# Changing a nanobody against a Halorhabdus Fic family protein

The target is a Fic family protein from Halorhabdus.

Target sequence: MDTDDDLPTVEDVHTIHDEISETYDLKYPGVRDRFADEKVKQLLEKAREYDDDFRRAAVILRKLPSLHVFEDGNKRTAYLVVVEYLDRRNLEPAKSGEVVERVMRCRKRFSVEEIAEWLEDGSIDEDRLREE

Starting nanobody, numbered sequentially along the chain: QVQLVESGGGLVQAGGSLRLSCAASRRRLINKVIAWFRQAPGKEREFVAKIIVVFDYITYGDSVKGRFTISRDNAEYLVYLQMDSLKPEDTAVYYCAASRIANLSLTPDENAYWGQGTQVTVSS

The predicted pose of the binder on its target:
Amino acid sequence: MDTDDDLPTVEDVHTIHDEISETYDLKYPGVRDRFADEKVKQLLEKAREYDDDFRRAAVILRKLPSLHVFEDGNKRTAYLVVVEYLDRRNLEPAKSGEVVERVMRCRKRFSVEEIAEWLEDGSIDEDRLREE
Amino acid sequence: QVQLVESGGGLVQAGGSLRLSCAASRRRLINKVIAWFRQAPGKEREFVAKIIVVFDYITYGDSVKGRFTISRDNAEYLVYLQMDSLKPEDTAVYYCAASRIANLSLTPDENAYWGQGTQVTVSS
Repeated sequence: MDTDDDLPTVEDVHTIHDEISETYDLKYPGVRDRFADEKVKQLLEKAREYDDDFRRAAVILRKLPSLHVFEDGNKRTAYLVVVEYLDRRNLEPAKSGEVVERVMRCRKRFSVEEIAEWLEDGSIDEDRLREE
Repeated sequence: QVQLVESGGGLVQAGGSLRLSCAASRRRLINKVIAWFRQAPGKEREFVAKIIVVFDYITYGDSVKGRFTISRDNAEYLVYLQMDSLKPEDTAVYYCAASRIANLSLTPDENAYWGQGTQVTVSS
């Protein structure tokens, strides 16, 4: 019940993307897929099925950018949605800075479990990050 | 529940430098947007600099760009504002503020956590 109240909403995703669009001055700040909200809702419902905060965050982080909700800023939006969720849970990602962008570019090379471990303690297979 | 304390203010001659610190008391700042604002007497608060801590993404106000540098410590409990080439017009009370990621915009009227401020005075 408490976890349900803290999970990101479709509105959270759009609010965070609006802020990213303004902050980074995105060239294409709009929505790409008119069915995006239903796809995001389904992903968030799937994430709810996990019983661990870091695994919930990892599912969202890995899959949300691939929904291509927005014309631009999908990866950065997804990461900030995950950071917001963890903050609501009084948790935080282990790493920050440049490595975040590298992991997001390479996210499909990692399982949900591997991404969850990276969020929790920073452990990740560095060899798979270097093959941009 | 973030509590912020600014320090490092003082009196300095024009052309000089100061380094301000913003310290968090309970948690690391990694989940936050941290910003510096300033307010001179009789003026509205002015945006100075912000950092989206998780990305090390930094923006500056036009009036300070090239002279001020925002940074953070490795432990992510402190955010700094290095102020170089100071001018009398930089005289103000400097505030740090923190907000949740979902509120990346930090304005004087936003629901953000604000410190009490530290005075910077630049003499001519």

All structures and binding outcomes here are computed predictions, not measurements.

## Ile101→Leu

Problem: The starting design is our running best. In the binder's CDR3 loop, Ile101 rests against the target's helical Leu80 and Val83. True or false: Ile101→Leu strengthens predicted binding.

Solution: False; predicted binding gets weaker, so isoleucine stays. Leucine reaches the same two residues, suggesting that shape matters here as well as hydrophobicity.

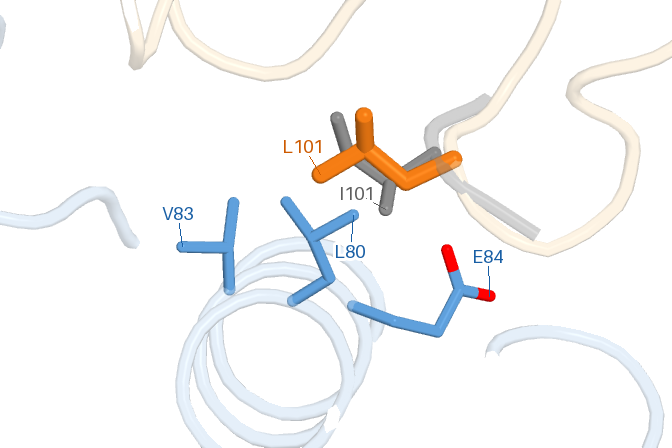
Ile101→Leu beside target Leu80, Val83 and Glu84, with the old side chain gray, the new one orange and target residues blue. Each close-up shows one of several predicted models, with close polar atoms joined by dashes; the discussion ignores those that don't recur across predictions.

## Ile30→Leu and Phe55→Leu

Problem: Ile30 in CDR1 touches target Glu92, Pro93 and Ser96, while Phe55 in CDR2 sits among target Arg76, Tyr79, Leu80 and Val100. Is a variant with leucine at both positions predicted to improve on the running best?

Solution: No, it is roughly equal, and neither change is kept. Leu30 retains only Glu92, Leu55 retains Tyr79 and Leu80, and binder Asn31 loses its hydrogen bond to target Asp87. The surviving hydrophobic contacts may suffice.

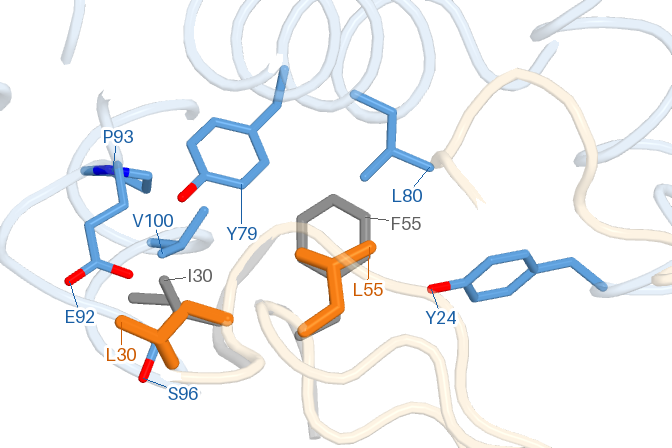
Ile30→Leu and Phe55→Leu with target Tyr79, Leu80, Glu92, Pro93 and Ser96.

## Ala102→Lys

Problem: Ala102 in CDR3 lies against target Ile16 and Glu84. Is Ala102→Lys likely to strengthen binding?

Solution: No, the prediction is neutral, and alanine stays. Lysine keeps both contacts and forms a salt bridge with target Asp12, while CDR1 gains contacts with target Ala94 and Lys95. Repulsion from the target's nearby Arg88 may offset these gains.

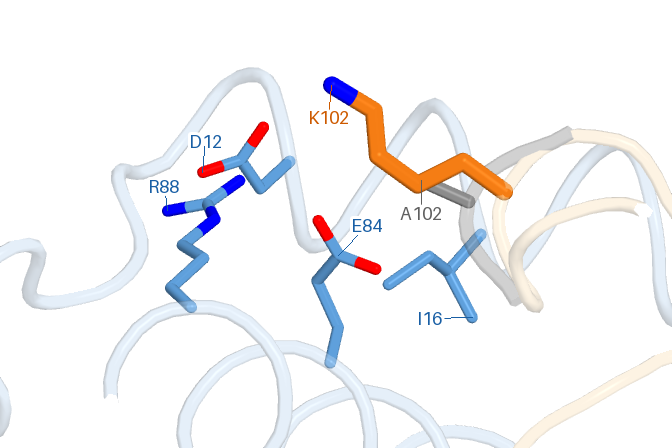
Ala102→Lys among target Asp12, Ile16, Glu84 and Arg88.

## Arg28→Lys

Problem: Arg28 in CDR1 leans on target Glu92 and forms a salt bridge with it. Would Arg28→Lys disrupt binding?

Solution: No, modelled binding looks undisturbed, though without a gain arginine stays. Lysine still touches Glu92, but the salt bridge goes, as does the hydrogen bond from binder Glu76 to target Ser96. Neither link appears essential.

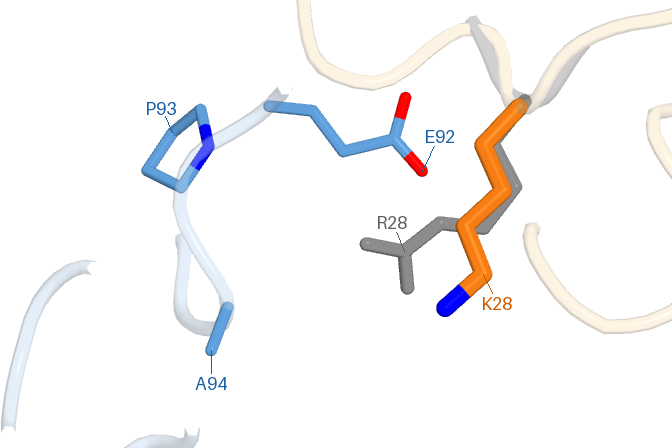
Arg28→Lys beside target Glu92, Pro93 and Ala94.

## Val53→Asn

Problem: Val53 in CDR2 only grazes target Ser96 and Gly97. True or false: Val53→Asn strengthens predicted binding.

Solution: False; predicted binding gets much weaker, and valine stays. Asparagine grazes the same residues, so direct contacts do not explain the drop. Elsewhere, binder Ile30 loses target Pro93, and binder Ser105 loses its hydrogen bond to target Glu19. Perhaps valine supports the shape of the binding loops.

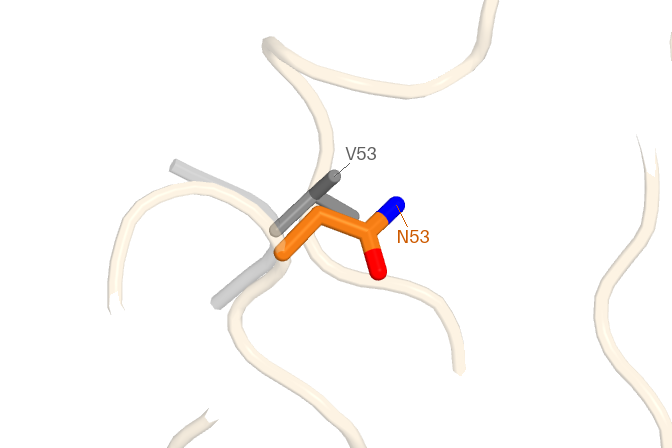
Val53→Asn, with no target residue near enough to draw.

## Tyr57→His

Problem: Tyr57 in CDR2 covers target Thr23 and Tyr24 and hydrogen-bonds to the Thr23 backbone. Can you tell whether Tyr57→His is predicted to improve on the running best?

Solution: It comes out roughly equal, so tyrosine stays. Histidine loses the hydrogen bond but still covers both residues, and CDR1 adds contacts with target Ala94 and Lys95. A flat ring may matter more here than the hydroxyl.

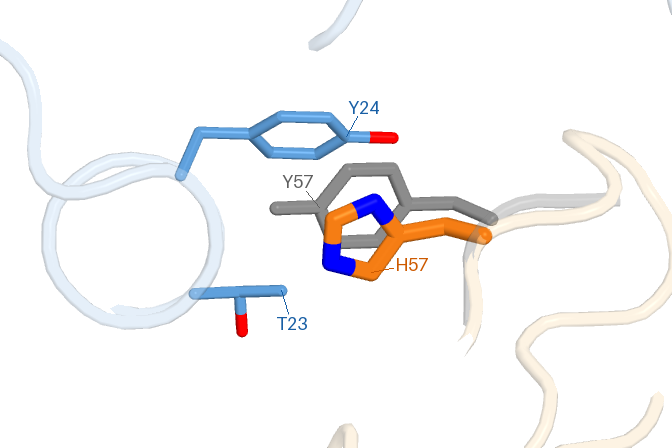
Tyr57→His next to target Thr23 and Tyr24.

## Phe55→Trp and Ser105→Asp

Problem: Binder Phe55 nestles among target Arg76, Tyr79, Leu80 and Val100, and the backbone of Ser105 in CDR3 hydrogen-bonds to target Glu19. Are Phe55→Trp and Ser105→Asp together likely to strengthen binding?

Solution: No, they are predicted to weaken it greatly, and both are dropped. The binder cannot be placed reliably, so its new contacts are unknown. Tryptophan might be too bulky, or aspartate might repel Glu19; this variant cannot separate the two.

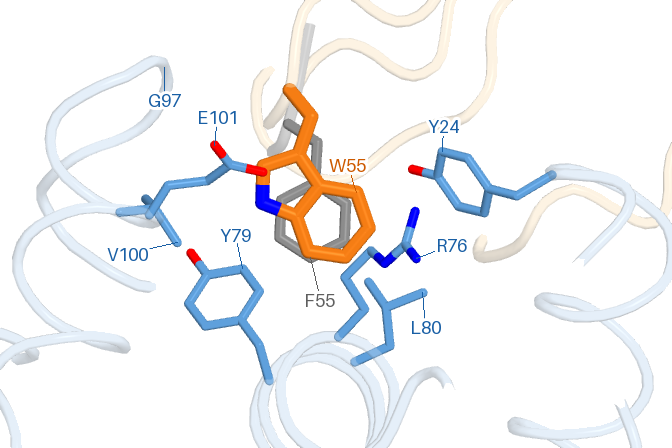
Phe55→Trp with target residues including Arg76, Tyr79, Leu80 and Val100.

## Lys50→Thr and Ala102→Lys

Problem: Lys50 in CDR2 just brushes target Thr23, and binder Ala102 meets target Ile16 and Glu84. Would Lys50→Thr with Ala102→Lys disrupt binding?

Solution: Yes, predicted binding is badly disrupted, and neither is kept. Thr50 has no lasting target contact, and Lys102 only skims Ile16 and Glu19. Since Ala102→Lys alone is neutral, suspicion falls on Thr50, by itself or in combination. Lys50 may help position the neighbouring loops.

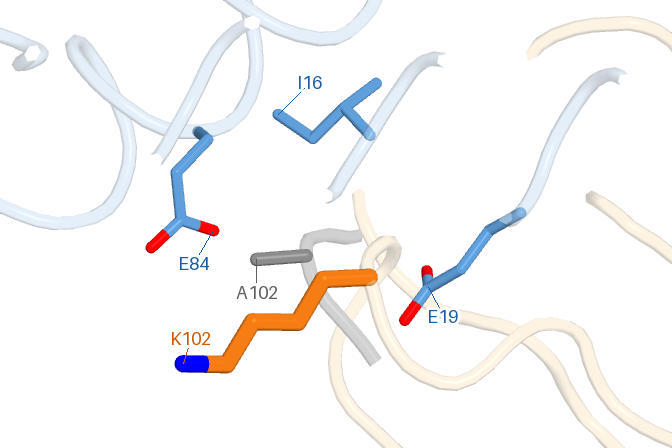
Ala102→Lys with target Ile16, Glu19 and Glu84.

## Tyr57→Asn

Problem: Binder Tyr57 lies over target Thr23 and Tyr24, with a hydrogen bond to the Thr23 backbone. True or false: Tyr57→Asn strengthens predicted binding.

Solution: False; predicted binding falls sharply, and tyrosine stays. Asparagine touches only Tyr24, and binder Glu76 loses its bond to target Ser96. Histidine's earlier tolerance suggests that this position needs a ring broad enough to span both partners.

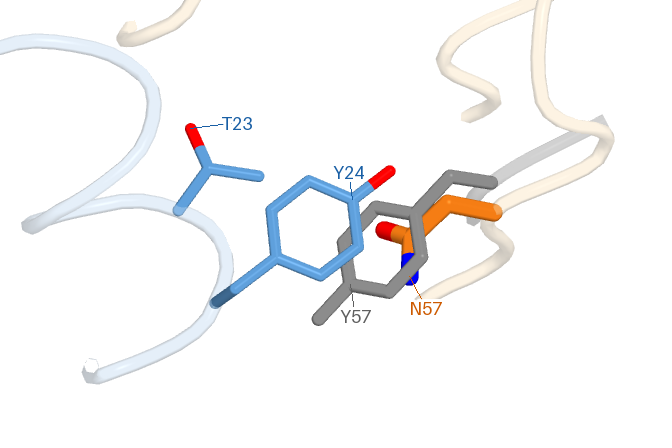
Tyr57→Asn next to target Thr23 and Tyr24.

## Arg100→Lys

Problem: Arg100 in CDR3 forms a salt bridge with target Glu84, close to the target's positive Arg88. Would you expect Arg100→Lys to improve on the running best?

Solution: No, the two are predicted to be roughly equal, and arginine stays. Lysine hardly reaches Glu84. Losing an attraction and a repulsion together may leave the balance unchanged.

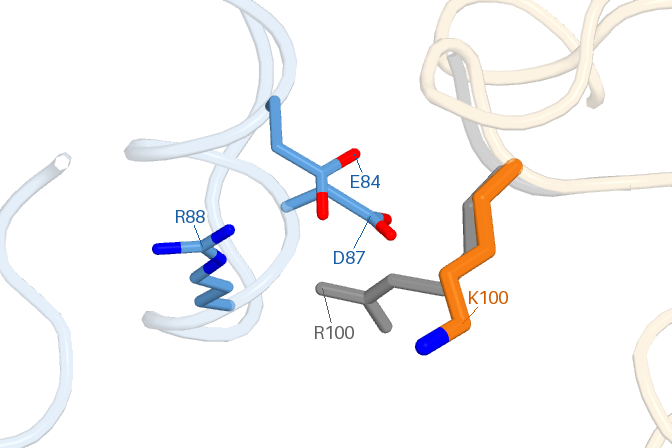
Arg100→Lys near target Glu84, Asp87 and Arg88.

## Ile101→Val

Problem: Binder Ile101 sits against Leu80 and Val83 on a target helix. Is Ile101→Val likely to strengthen binding?

Solution: Yes, the predicted gain is large, and this variant becomes the running best. Valine keeps both contacts and adds target Glu84, while binder Ile30 picks up target Lys95. Valine is one carbon smaller than isoleucine or leucine and, unlike leucine, branches next to the backbone. That compact shape plausibly seats CDR3 more snugly.

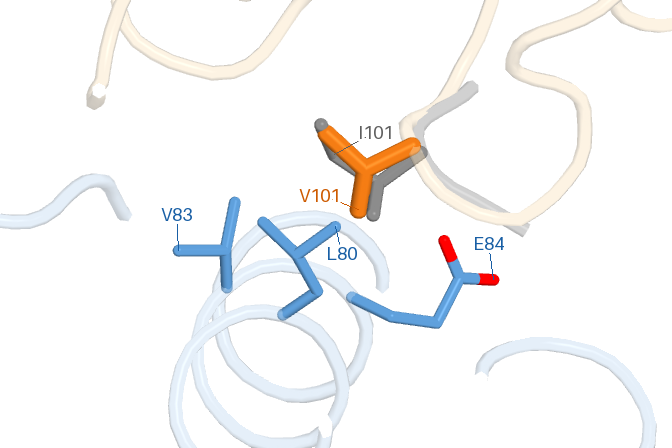
Ile101→Val beside target Leu80, Val83 and Glu84.

## Ile58→Pro and Ala102→Lys

Problem: Ile58 in CDR2 makes no consistent target contact, and binder Ala102 now touches only target Ile16. Would Ile58→Pro with Ala102→Lys disrupt binding?

Solution: No, the pair enhances predicted binding, and both join Val101 in the running best. Lys102 forms a salt bridge with target Asp12 and touches Thr15, Ile16 and Glu84, though Arg88 is near. Binder Arg28, Lys50 and Val54 gain contacts, while Asn31 loses its packing against target Asp87. Proline may stiffen CDR2, or lysine may fit better beside Val101; neither can take sole credit.

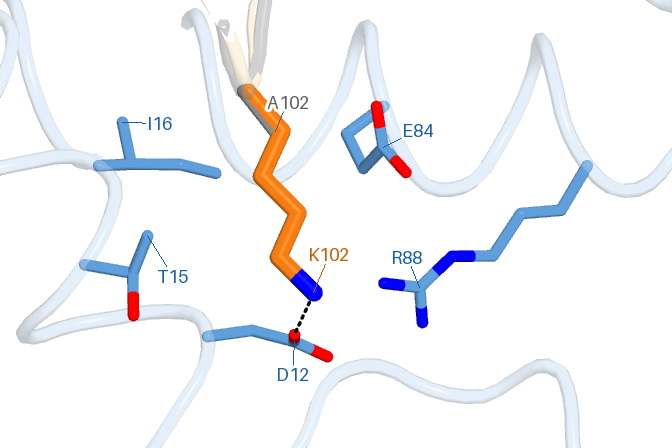
Ala102→Lys among target Asp12, Thr15, Ile16, Glu84 and Arg88.

## Val54→Tyr and Phe55→Leu

Problem: Val54 in CDR2 touches target Tyr79, Val83 and Ser96 and shares a backbone hydrogen bond with Gly97. Binder Phe55 contacts target Arg76, Tyr79, Leu80 and Val100. True or false: Val54→Tyr with Phe55→Leu strengthens predicted binding.

Solution: False; predicted binding is far weaker, and both are dropped. Tyr54 adds target Pro93 and a hydrogen bond to Glu92, and Leu55 meets Tyr24, Tyr79 and Leu80. But the binder shifts, and its Ile30 leaves target Pro93 and Ser96. The bulky tyrosine may force a poorer overall fit, though its effect is not isolated.

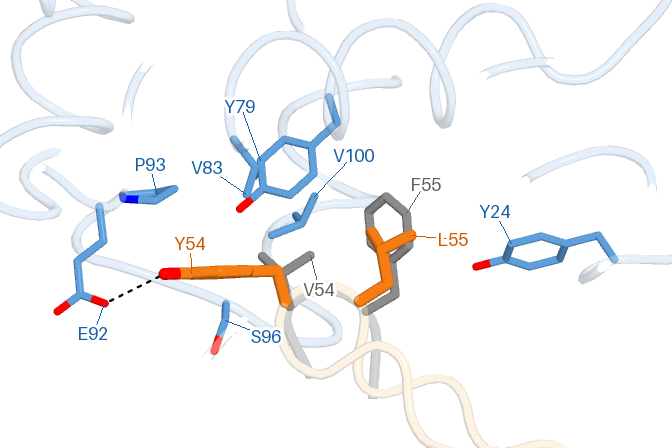
Val54→Tyr and Phe55→Leu with target Tyr24, Tyr79, Val83, Glu92 and Pro93.

## Leu104→Phe

Problem: Leu104 in CDR3 lies against target Glu19, Ile20 and Leu80, and its backbone hydrogen-bonds to Glu19. Is Leu104→Phe predicted to improve on the running best?

Solution: No, it is roughly equal, so leucine stays. Phenylalanine keeps both Glu19 interactions but gives up Ile20 and Leu80, while binder Lys102 adds packing against target Asp12. The backbone bond, available to either residue, may help explain the tolerance.

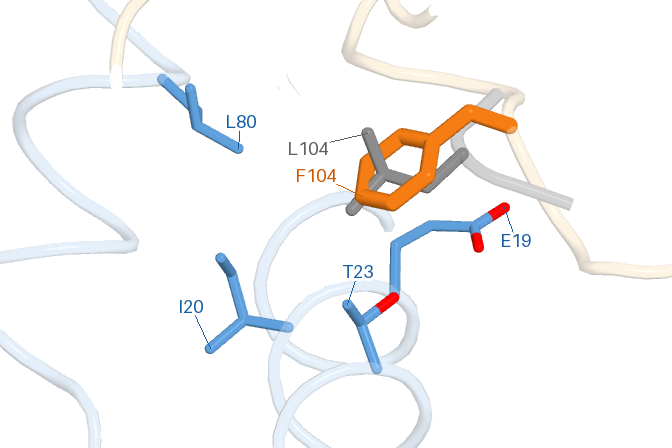
Leu104→Phe near target Glu19, Ile20, Thr23 and Leu80.

## Phe55→Leu and Lys102→Ala

Problem: Binder Phe55 touches target Arg76, Tyr79, Leu80 and Val100. Binder Lys102 pairs with target Asp12 and lies along Thr15, Ile16 and Glu84. Are Phe55→Leu and Lys102→Ala likely to strengthen binding?

Solution: No, they are predicted to weaken it, and neither is kept. Leu55 loses Arg76, Ala102 loses Asp12 and Thr15, and binder Leu104 leaves target Leu80. Both smaller residues are tolerated in earlier settings, so the cost may come from thinning two patches at once in this design.

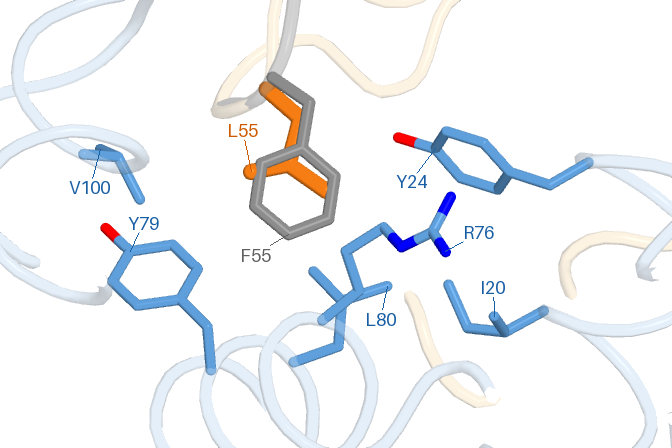
Phe55→Leu with target residues including Arg76, Tyr79, Leu80 and Val100.

## Asp109→Glu

Problem: Asp109 in CDR3 has no persistent contact with the target. Would Asp109→Glu disrupt binding?

Solution: No, it enhances predicted binding, and Glu109 enters the running best. Glutamate makes no persistent contact either, so the interface does not explain the gain. An indirect effect on the shape of CDR3 is possible.

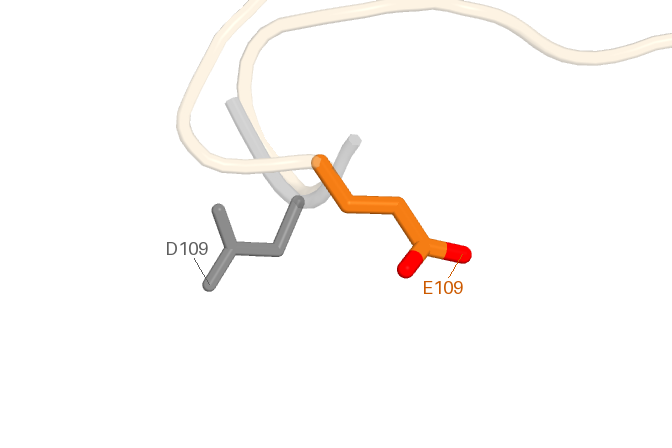
Asp109→Glu, with no target residue near enough to draw.

## Lys102→Asn

Problem: Binder Lys102 forms a salt bridge with target Asp12 and touches Thr15, Ile16 and Glu84, near Arg88. True or false: Lys102→Asn strengthens predicted binding.

Solution: False; predicted binding is essentially unchanged, and lysine stays. Asparagine keeps only Ile16 and Glu84. As with the single Ala102→Lys change, attraction to Asp12 and repulsion from Arg88 may roughly cancel.

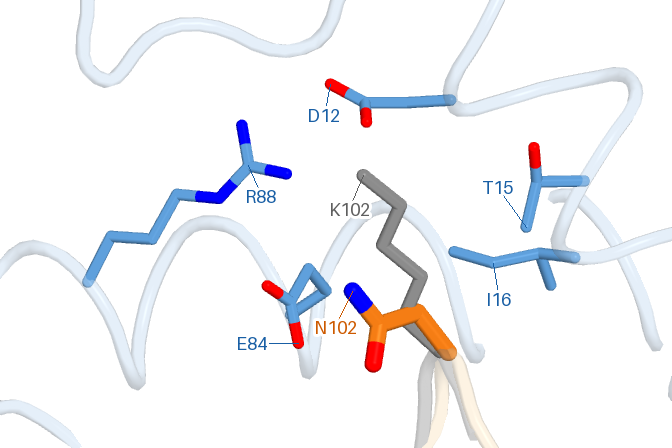
Lys102→Asn among target Asp12, Thr15, Ile16, Glu84 and Arg88.

## Arg28→Phe and Phe55→Tyr

Problem: Binder Arg28 forms a salt bridge with target Glu92 and hydrogen-bonds to the Ala94 backbone. Binder Phe55 sits among target Arg76, Tyr79, Leu80 and Val100. Is Arg28→Phe with Phe55→Tyr predicted to improve on the running best?

Solution: No, it is a large predicted step backward, and both are dropped. Phe28 has no stable target contact, while Tyr55 keeps all four partners. Binder Arg27 takes over Glu92, and binder Ile30, Val54 and Arg100 each lose a contact. Either a rearranged CDR1 or a hydroxyl in a largely hydrophobic site could be responsible.

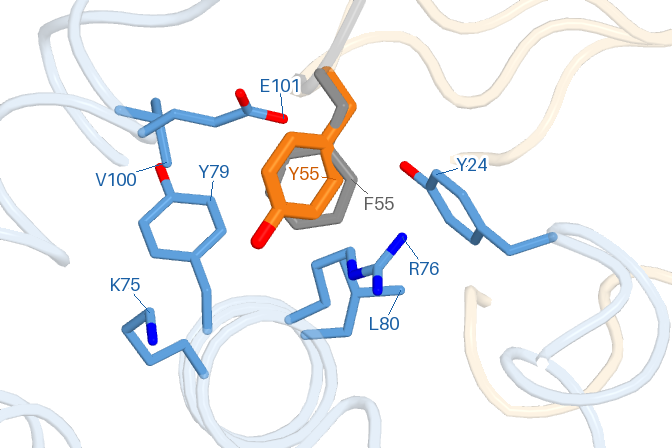
Phe55→Tyr with target residues including Arg76, Tyr79, Leu80 and Val100.

## What the target wants from a binder

The best design overall carries Ile58→Pro, Ile101→Val, Ala102→Lys and Asp109→Glu. It is predicted to bind far better than the start, with a confidently modelled interface.

Final sequence: QVQLVESGGGLVQAGGSLRLSCAASRRRLINKVIAWFRQAPGKEREFVAKIIVVFDYPTYGDSVKGRFTISRDNAEYLVYLQMDSLKPEDTAVYYCAASRVKNLSLTPEENAYWGQGTQVTVSS

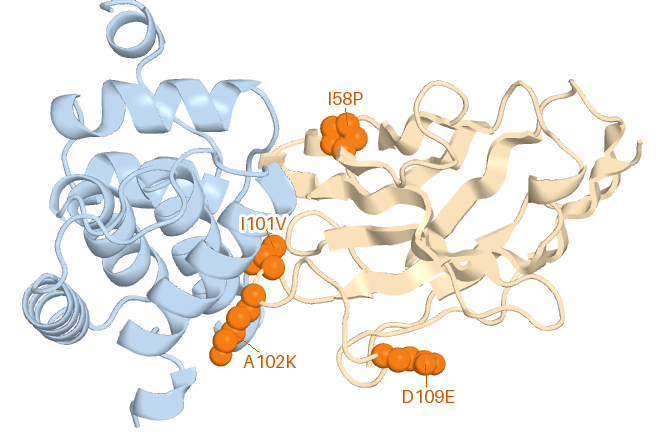
The final complex, with the target pale blue, the binder pale orange and side chains that differ from the start as orange spheres.

The predictions favor a closely fitted hydrophobic centre, with binder Val54, Phe55, Val101 and Leu104 covering the target helix around Tyr79, Leu80 and Val83. The clearest preference is at binder position 101, where valine beats isoleucine and leucine trails both. Phenylalanine remains the safest choice at 55, although every alternative there comes paired with another change. Position 57 favors a ring, tyrosine or histidine, across target Thr23 and Tyr24.

Around this centre, binder Arg28, Lys32, Arg100 and Lys102 meet the target's acidic Glu92, Asp87, Glu84 and Asp12. Positive side chains suit this rim, yet a salt bridge at 28, 100 or 102 can go at little predicted cost. Backbone hydrogen bonds tie binder Val54 to target Gly97, and binder Leu104 and Ser105 to target Glu19.

Binder residues with little direct contact also matter: the predictions favor Val53, Glu109, probably Lys50, and Pro58 together with Lys102. They disfavor leucine at 101, asparagine at 53 or 57, and the paired changes that enlarge 54 or 55 or shrink 55 and 102 together.